Researcher: The target is Halobacillus SirA, the sporulation inhibitor of replication protein: MQFAVYAVKRDVTEKYYYKVDLLKRFFEECHNFSSSPIYMNQLDYITTHFSFYDWLKKIHGNHTDLKERLFDCEINYDILDGKNCCCLFQCDSLWQAERVLFQPLRMCDQTFFIIEESGEHYGWISPLISQRLLS

The starting minibinder is: SKEKLDEIRKKRKEKGEENSYYSEGAVAALQVFLGAMFGEEGVKKLTEEEFKKKYREILEEDGYSEEEIEIILEEIVEAFKKVKEELA

A model of the two together, with the target as the first chain:
Amino acid sequence: MQFAVYAVKRDVTEKYYYKVDLLKRFFEECHNFSSSPIYMNQLDYITTHFSFYDWLKKIHGNHTDLKERLFDCEINYDILDGKNCCCLFQCDSLWQAERVLFQPLRMCDQTFFIIEESGEHYGWISPLISQRLLS
Amino acid sequence: SKEKLDEIRKKRKEKGEENSYYSEGAVAALQVFLGAMFGEEGVKKLTEEEFKKKYREILEEDGYSEEEIEIILEEIVEAFKKVKEELA
Repeated sequence: MQFAVYAVKRDVTEKYYYKVDLLKRFFEECHNFSSSPIYMNQLDYITTHFSFYDWLKKIHGNHTDLKERLFDCEINYDILDGKNCCCLFQCDSLWQAERVLFQPLRMCDQTFFIIEESGEHYGWISPLISQRLLS
Repeated sequence: SKEKLDEIRKKRKEKGEENSYYSEGAVAALQVFLGAMFGEEGVKKLTEEEFKKKYREILEEDGYSEEEIEIILEEIVEAFKKVKEELA
């Protein structure tokens, strides 16, 4: 299984929290046309920088499995000026994704949007405190 | 010039960028972008002329040439019209 993970700006999260299908289409379009300056500019406006490897390494310690599971997205760095707004995560199951990726991501003060490569699993990964506030 | 514009259009075709304004994905992407910038009610009030003016400013700040801007605006205006239909 493979997940694409996007770090989303807070004000965008607030505006689009209930429009999950629209956001899924947005990120899929940006992925399919990742060489397009138009989509990369739109992606840049919607997203924020997040150091996925450094955060997950901080939570899990020195595990070689992270280097074998976590990959940078192929995005035009000239347009994004070195910004890292997304990553790819390889896993064997949803259980592994929950333990290794989703739970650690909920522990920081950043909201993420995830899309599994088949399109069957997608949605928000929100900070635990923000989830309490939204409920 | 026309020759310069045609050369830029050819390069965009070779990169696979020319079809962005006809897809449902392109419309969704622009809707998310404009909604993030102006809010849904702001987008409903936005005219085609106001959209083109604002998007030109964004492209100029990002360093696009006048020729590139004209081509990009031609493409993105069709998606904007569909965004307005979706919000109607």

Where do they meet?

Modeller: The binder's second helix lies against a largely helical target surface that includes Tyr16, Leu22, Phe26, Tyr39 and Tyr45. Its later helices approach target Pro37, Ile38 and Asn41. All structures and outcomes here are computed, not measured.

Researcher: Consider A29Y/F33L. Does it raise, lower or preserve predicted binding?

Modeller: It lowers it sharply, leaving no reliable pose. Binder Ala29 fits against target Phe26, Glu29 and Tyr39, and binder Phe33 against target Gln42 and Tyr45. Tyrosine may crowd the first spot, or leucine underfill the second.

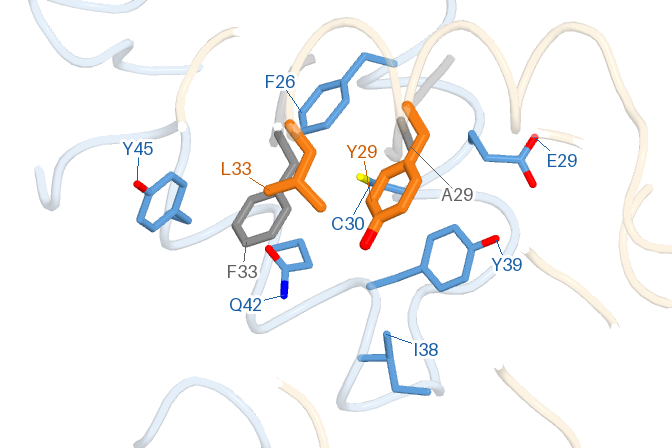
A29Y/F33L near target Phe26, Tyr39 and Tyr45, with old side chains gray, new ones orange and target residues blue. Each close-up shows one of several predicted models, with close polar atoms joined by dashes; the discussion ignores those that don't recur across predictions.

Researcher: Does K15L/D62N/G63N bind more or less avidly than the parent, the best design so far?

Modeller: More avidly, by prediction, so it becomes the parent. Binder residue 62, now uncharged, trades a hydrogen bond to target Asn41 for packing on Pro37. The other two make no lasting contact, and none can be credited alone.

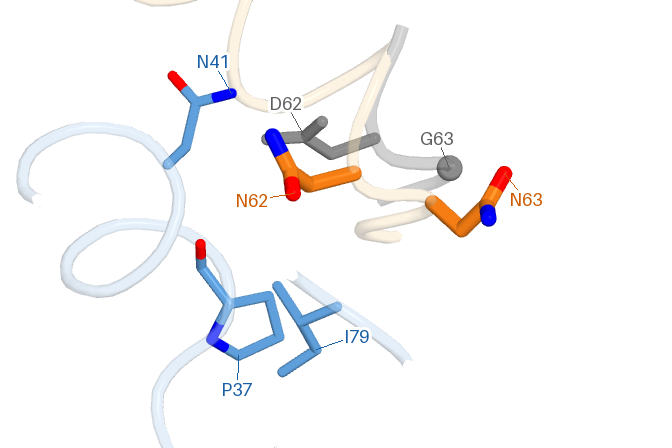
D62N/G63N near target Pro37 and Asn41, with the old binder overlaid on the new pose.

Researcher: Imagine the parent with V32A/K53E/N63G. How would affinity compare?

Modeller: Predicted affinity is far lower, with no dependable pose. Binder Val32 nestles among target Tyr16, Leu22, Leu23, Phe26 and Ile46, a hydrophobic pocket alanine probably cannot fill. The other two positions have no steady contact to lose.

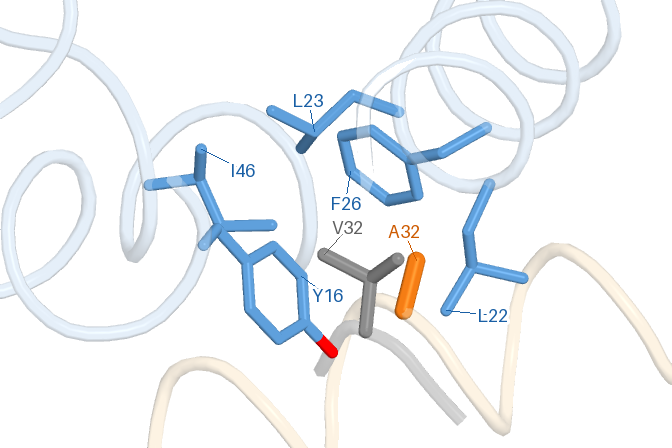
V32A amid target Tyr16, Leu22, Leu23, Phe26 and Ile46.

Researcher: What does N19W/V32I do to binding?

Modeller: It greatly lowers predicted binding. Binder Ile32 keeps valine's pocket partners but loses the backbone hydrogen bond to target Tyr16. Binder loop residue 19 shifts from target Phe33 and Tyr39 to Ile38 and Tyr39. Either larger side chain might disturb the seating.

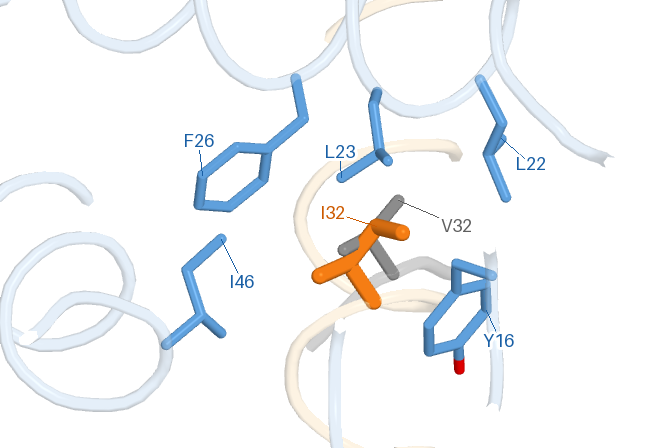
V32I amid target Tyr16, Leu22, Leu23, Phe26 and Ile46.

Researcher: Is I71V/I72L a tighter or weaker binder?

Modeller: Tighter in the predictions, and it becomes the parent. Neither fifth-helix residue holds a target contact before or after, so the effect may be indirect. Binder Lys4 and Leu15 gain packing on target Pro37 and Phe33 respectively, while binder Tyr55 loses its hydrogen bond to target Gln42.

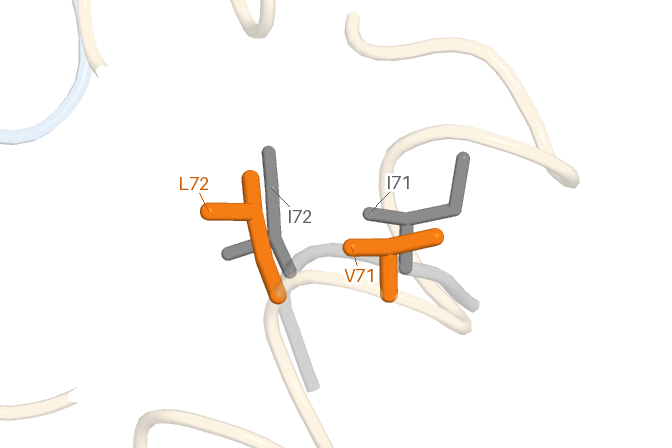
I71V/I72L, with no target residue close enough to draw.

Researcher: How would N19S/Q31M/K53E compare?

Modeller: Its expected affinity is much lower. Binder Met31 retains glutamine's packing on target Leu22 and backbone hydrogen bond to Tyr16, and the other two stay out of contact. Binder Ile58 and Tyr64 lose contacts with target Ile38, but the cause is unclear.

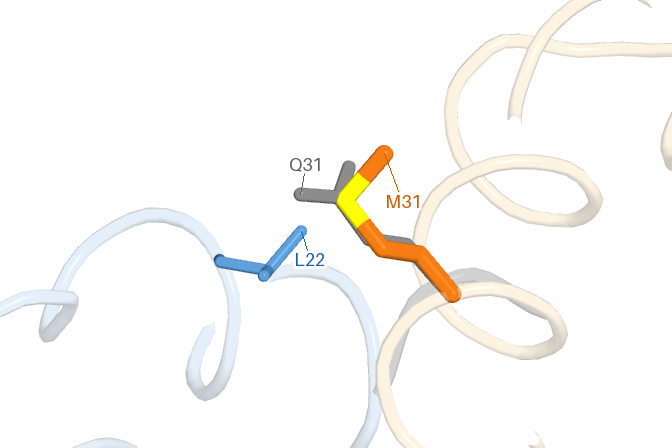
Q31M beside target Leu22.

Researcher: Does E17L/F38V raise, lower or preserve binding?

Modeller: It lowers predicted binding. Neither binder position steadily touches the target, though shrinking Phe38 might loosen the binder's own packing. Elsewhere, binder Arg12 loses its salt bridge with target Glu29.

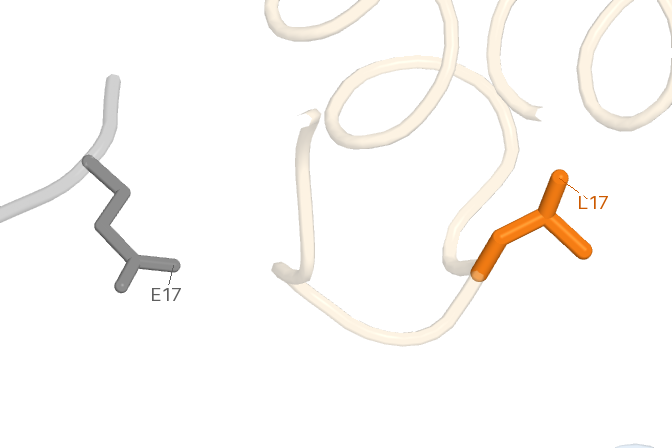
E17L, with the old binder overlaid on the new pose and no target residue nearby.

Researcher: Does L5E/E17L/Q31M bind more or less avidly?

Modeller: Far less avidly, as modelled. Binder positions 5 and 17 stay off the target, and Met31 again keeps glutamine's contacts. Both designs containing Q31M fare badly, suggesting a polar side chain suits this spot, though neither isolates it.

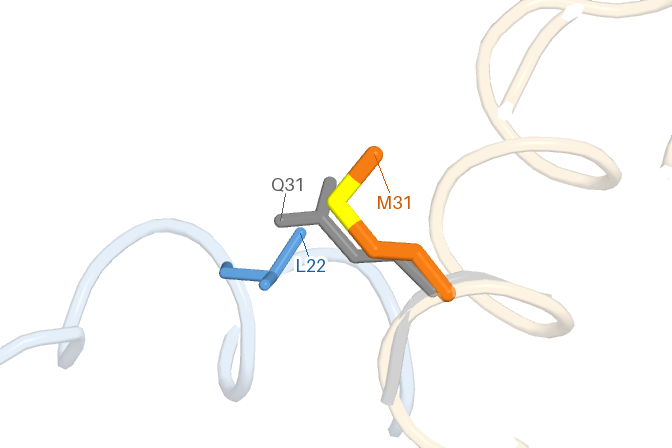
Q31M next to target Leu22.

Researcher: Suppose the parent carries K13E/F38V/I76V. What of its affinity?

Modeller: The prediction is much lower. None of these contacts the target steadily, yet binder Tyr55, Ile58 and Tyr64 all let go of target Ile38. Two smaller hydrophobic side chains may leave those residues less well supported.

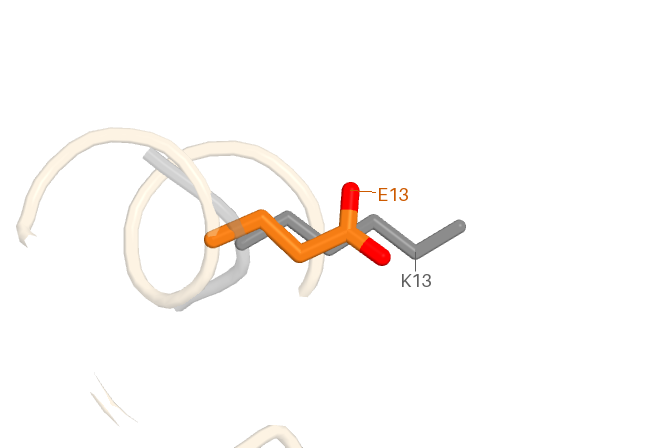
K13E, with no target residue within drawing range.

Researcher: Consider K4I/R12Y/A36Y. Which way does binding move?

Modeller: Steeply down in the model, with no trustworthy pose. Binder Lys4 packs on target Pro37. Binder Arg12 pairs with target Glu29, a salt bridge tyrosine cannot make. Binder Ala36 lies against target Tyr45, its backbone hydrogen-bonded to Lys15, so a ring may not fit.

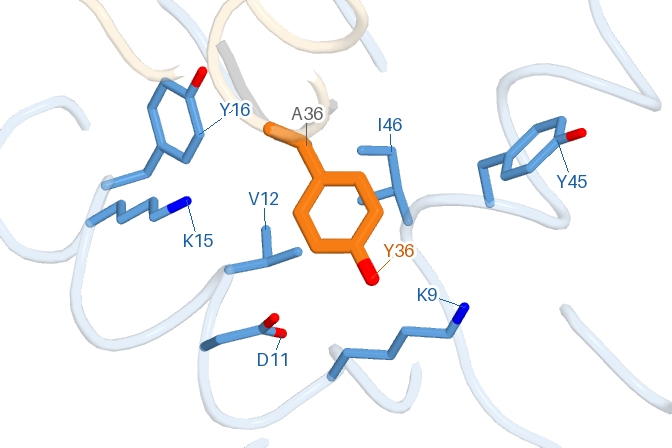
A36Y near target Lys15, Tyr16 and Tyr45.

Researcher: Is A29V/I58R/L59K more or less avid than the parent?

Modeller: Much less, by prediction, and no convincing pose emerges. Binder Ile58 and Leu59 pack on target Ile38, a greasy partner ill suited to charges. Branched valine may also crowd the spot where binder Ala29 meets target Glu29.

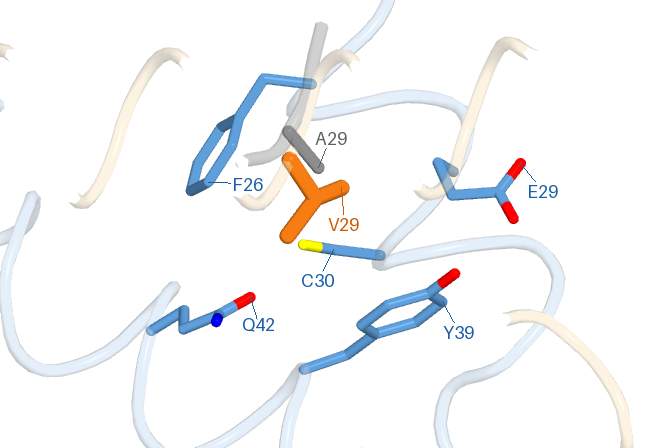
A29V near target Phe26, Glu29 and Tyr39.

Researcher: Imagine R12F/F33N. How would affinity compare?

Modeller: Computed affinity is far lower, and the pose is uncertain. Binder Arg12's salt bridge to target Glu29 and hydrogen bond to Tyr39 are beyond a phenylalanine side chain. Small, polar asparagine probably cannot replace binder Phe33's ring against target Gln42 and Tyr45.

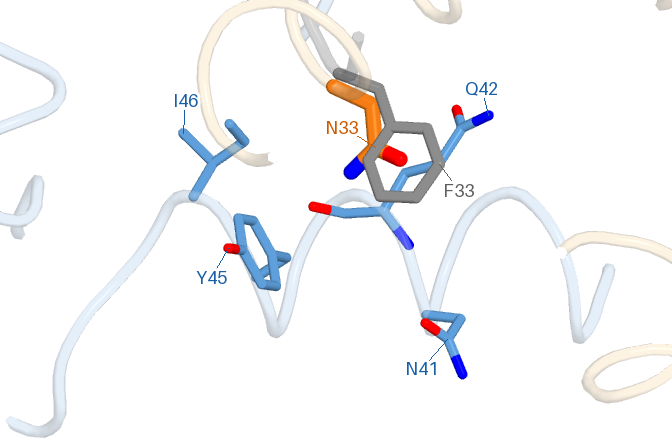
F33N near target Gln42 and Tyr45.

Researcher: Does K13E/E17L/Y22N raise, lower or preserve binding?

Modeller: It roughly preserves predicted binding, and the parent stays. None of these positions engages the target, but neighbouring binder Tyr21 gains a hydrogen bond to target Ser36 and packing on Ile38 and Tyr39. That may offset lost contacts from binder Lys4, Lys11 and Arg12.

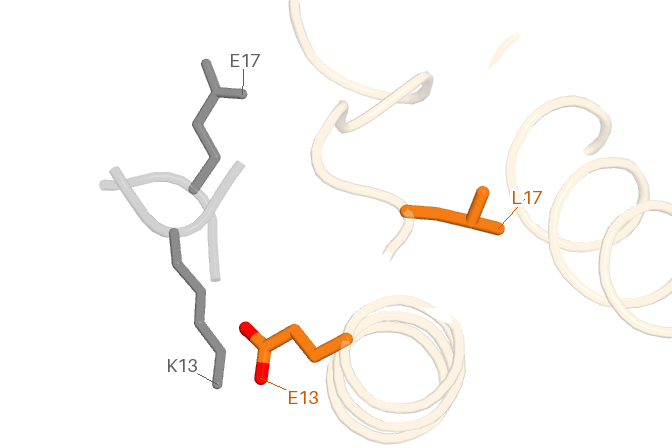
K13E/E17L, with the old binder overlaid on the new pose and no target residue nearby.

Researcher: Does L5E/Y22N/K53E bind more or less avidly?

Modeller: More avidly in the model, making it the parent. These positions also lack steady contacts, and the same exchange of first-helix contacts for binder Tyr21's appears. The shared Y22N may reposition that loop, but the contacts do not explain why only this combination improves.

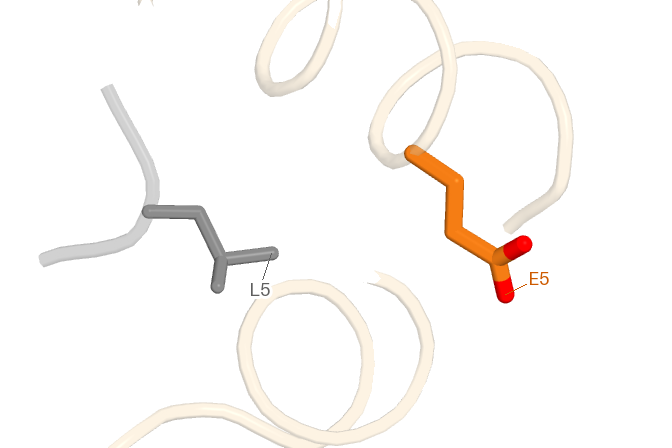
L5E, with the old binder overlaid on the new pose and no target residue nearby.

Researcher: How would the parent fare with V32N/M37L?

Modeller: Its predicted affinity is far lower, and the pose changes. Binder residue 32 leaves the hydrophobic pocket to hydrogen-bond with target Tyr17, Trp124 and Ser126. Binder residue 37 moves from target Tyr45 to Thr13 and Glu14. Burying asparagine in that pocket is probably costly.

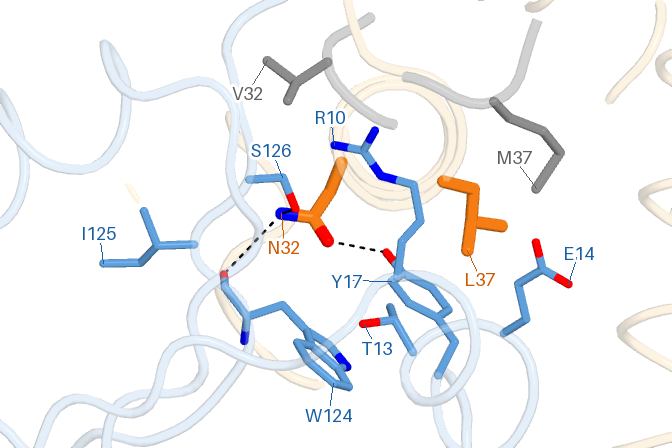
V32N/M37L near target Thr13, Tyr17 and Ser126, with the old binder overlaid on the new pose.

Researcher: Consider G35D/I58Y. What happens to binding?

Modeller: Predicted binding falls heavily, with no credible pose. Binder Gly35 just grazes target Lys15 and Tyr16, and binder Ile58 grazes target Asn41. Aspartate may lack room despite the nearby positive charge, or tyrosine may be too bulky.

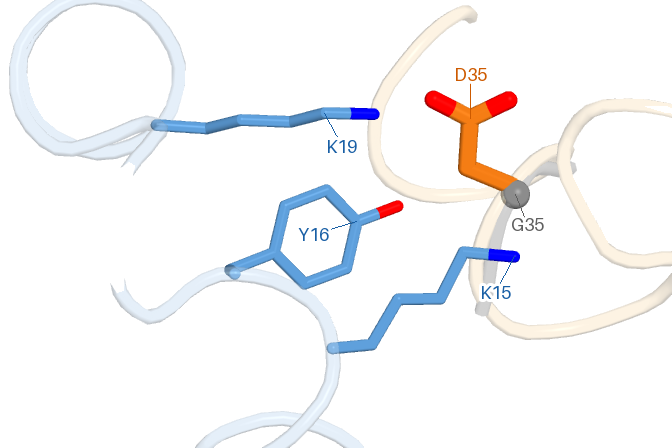
G35D near target Lys15, Tyr16 and Lys19.

Researcher: Which design is best overall?

Modeller: The one combining K15L/D62N/G63N, I71V/I72L and L5E/Y22N/K53E. It is predicted to bind far better than the start, with a confidently modelled interface: SKEKEDEIRKKRKELGEENSYNSEGAVAALQVFLGAMFGEEGVKKLTEEEFKEKYREILEENNYSEEEIEVLLEEIVEAFKKVKEELA

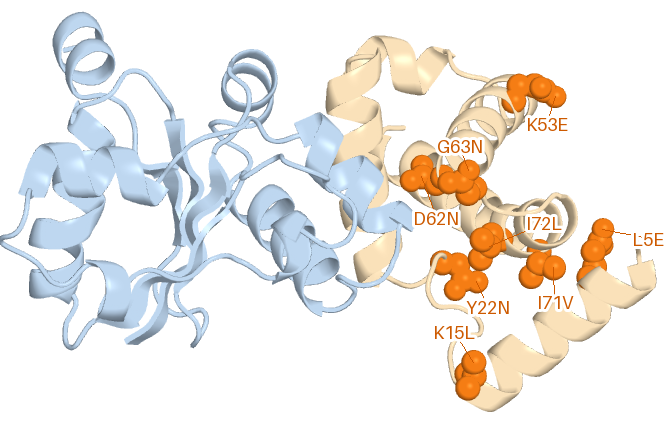
The final complex, target pale blue and binder pale orange, with side chains that differ from the start as orange spheres.

Researcher: What does this target want from a binder?

Modeller: The predictions favor keeping the binder's second helix intact. That means valine at 32 for the pocket around target Tyr16 and Phe26, phenylalanine at 33 and methionine at 37 against target Tyr45, glutamine at 31 beside target Leu22, and small residues at 29, 35 and 36. Around it, binder Tyr21, Leu59 and Tyr64 give target Ile38 aromatic or aliphatic cover, and binder Tyr55 hydrogen-bonds to target Gln42.

The predicted gains come from substitutions outside that helix. Since substitutions always come in groups, individual preferences remain inferences, but the predictions argue against bulk at the small positions, resizing Val32 or making it polar, shrinking Phe33 or Phe38 in the binder, and placing charges against target Ile38.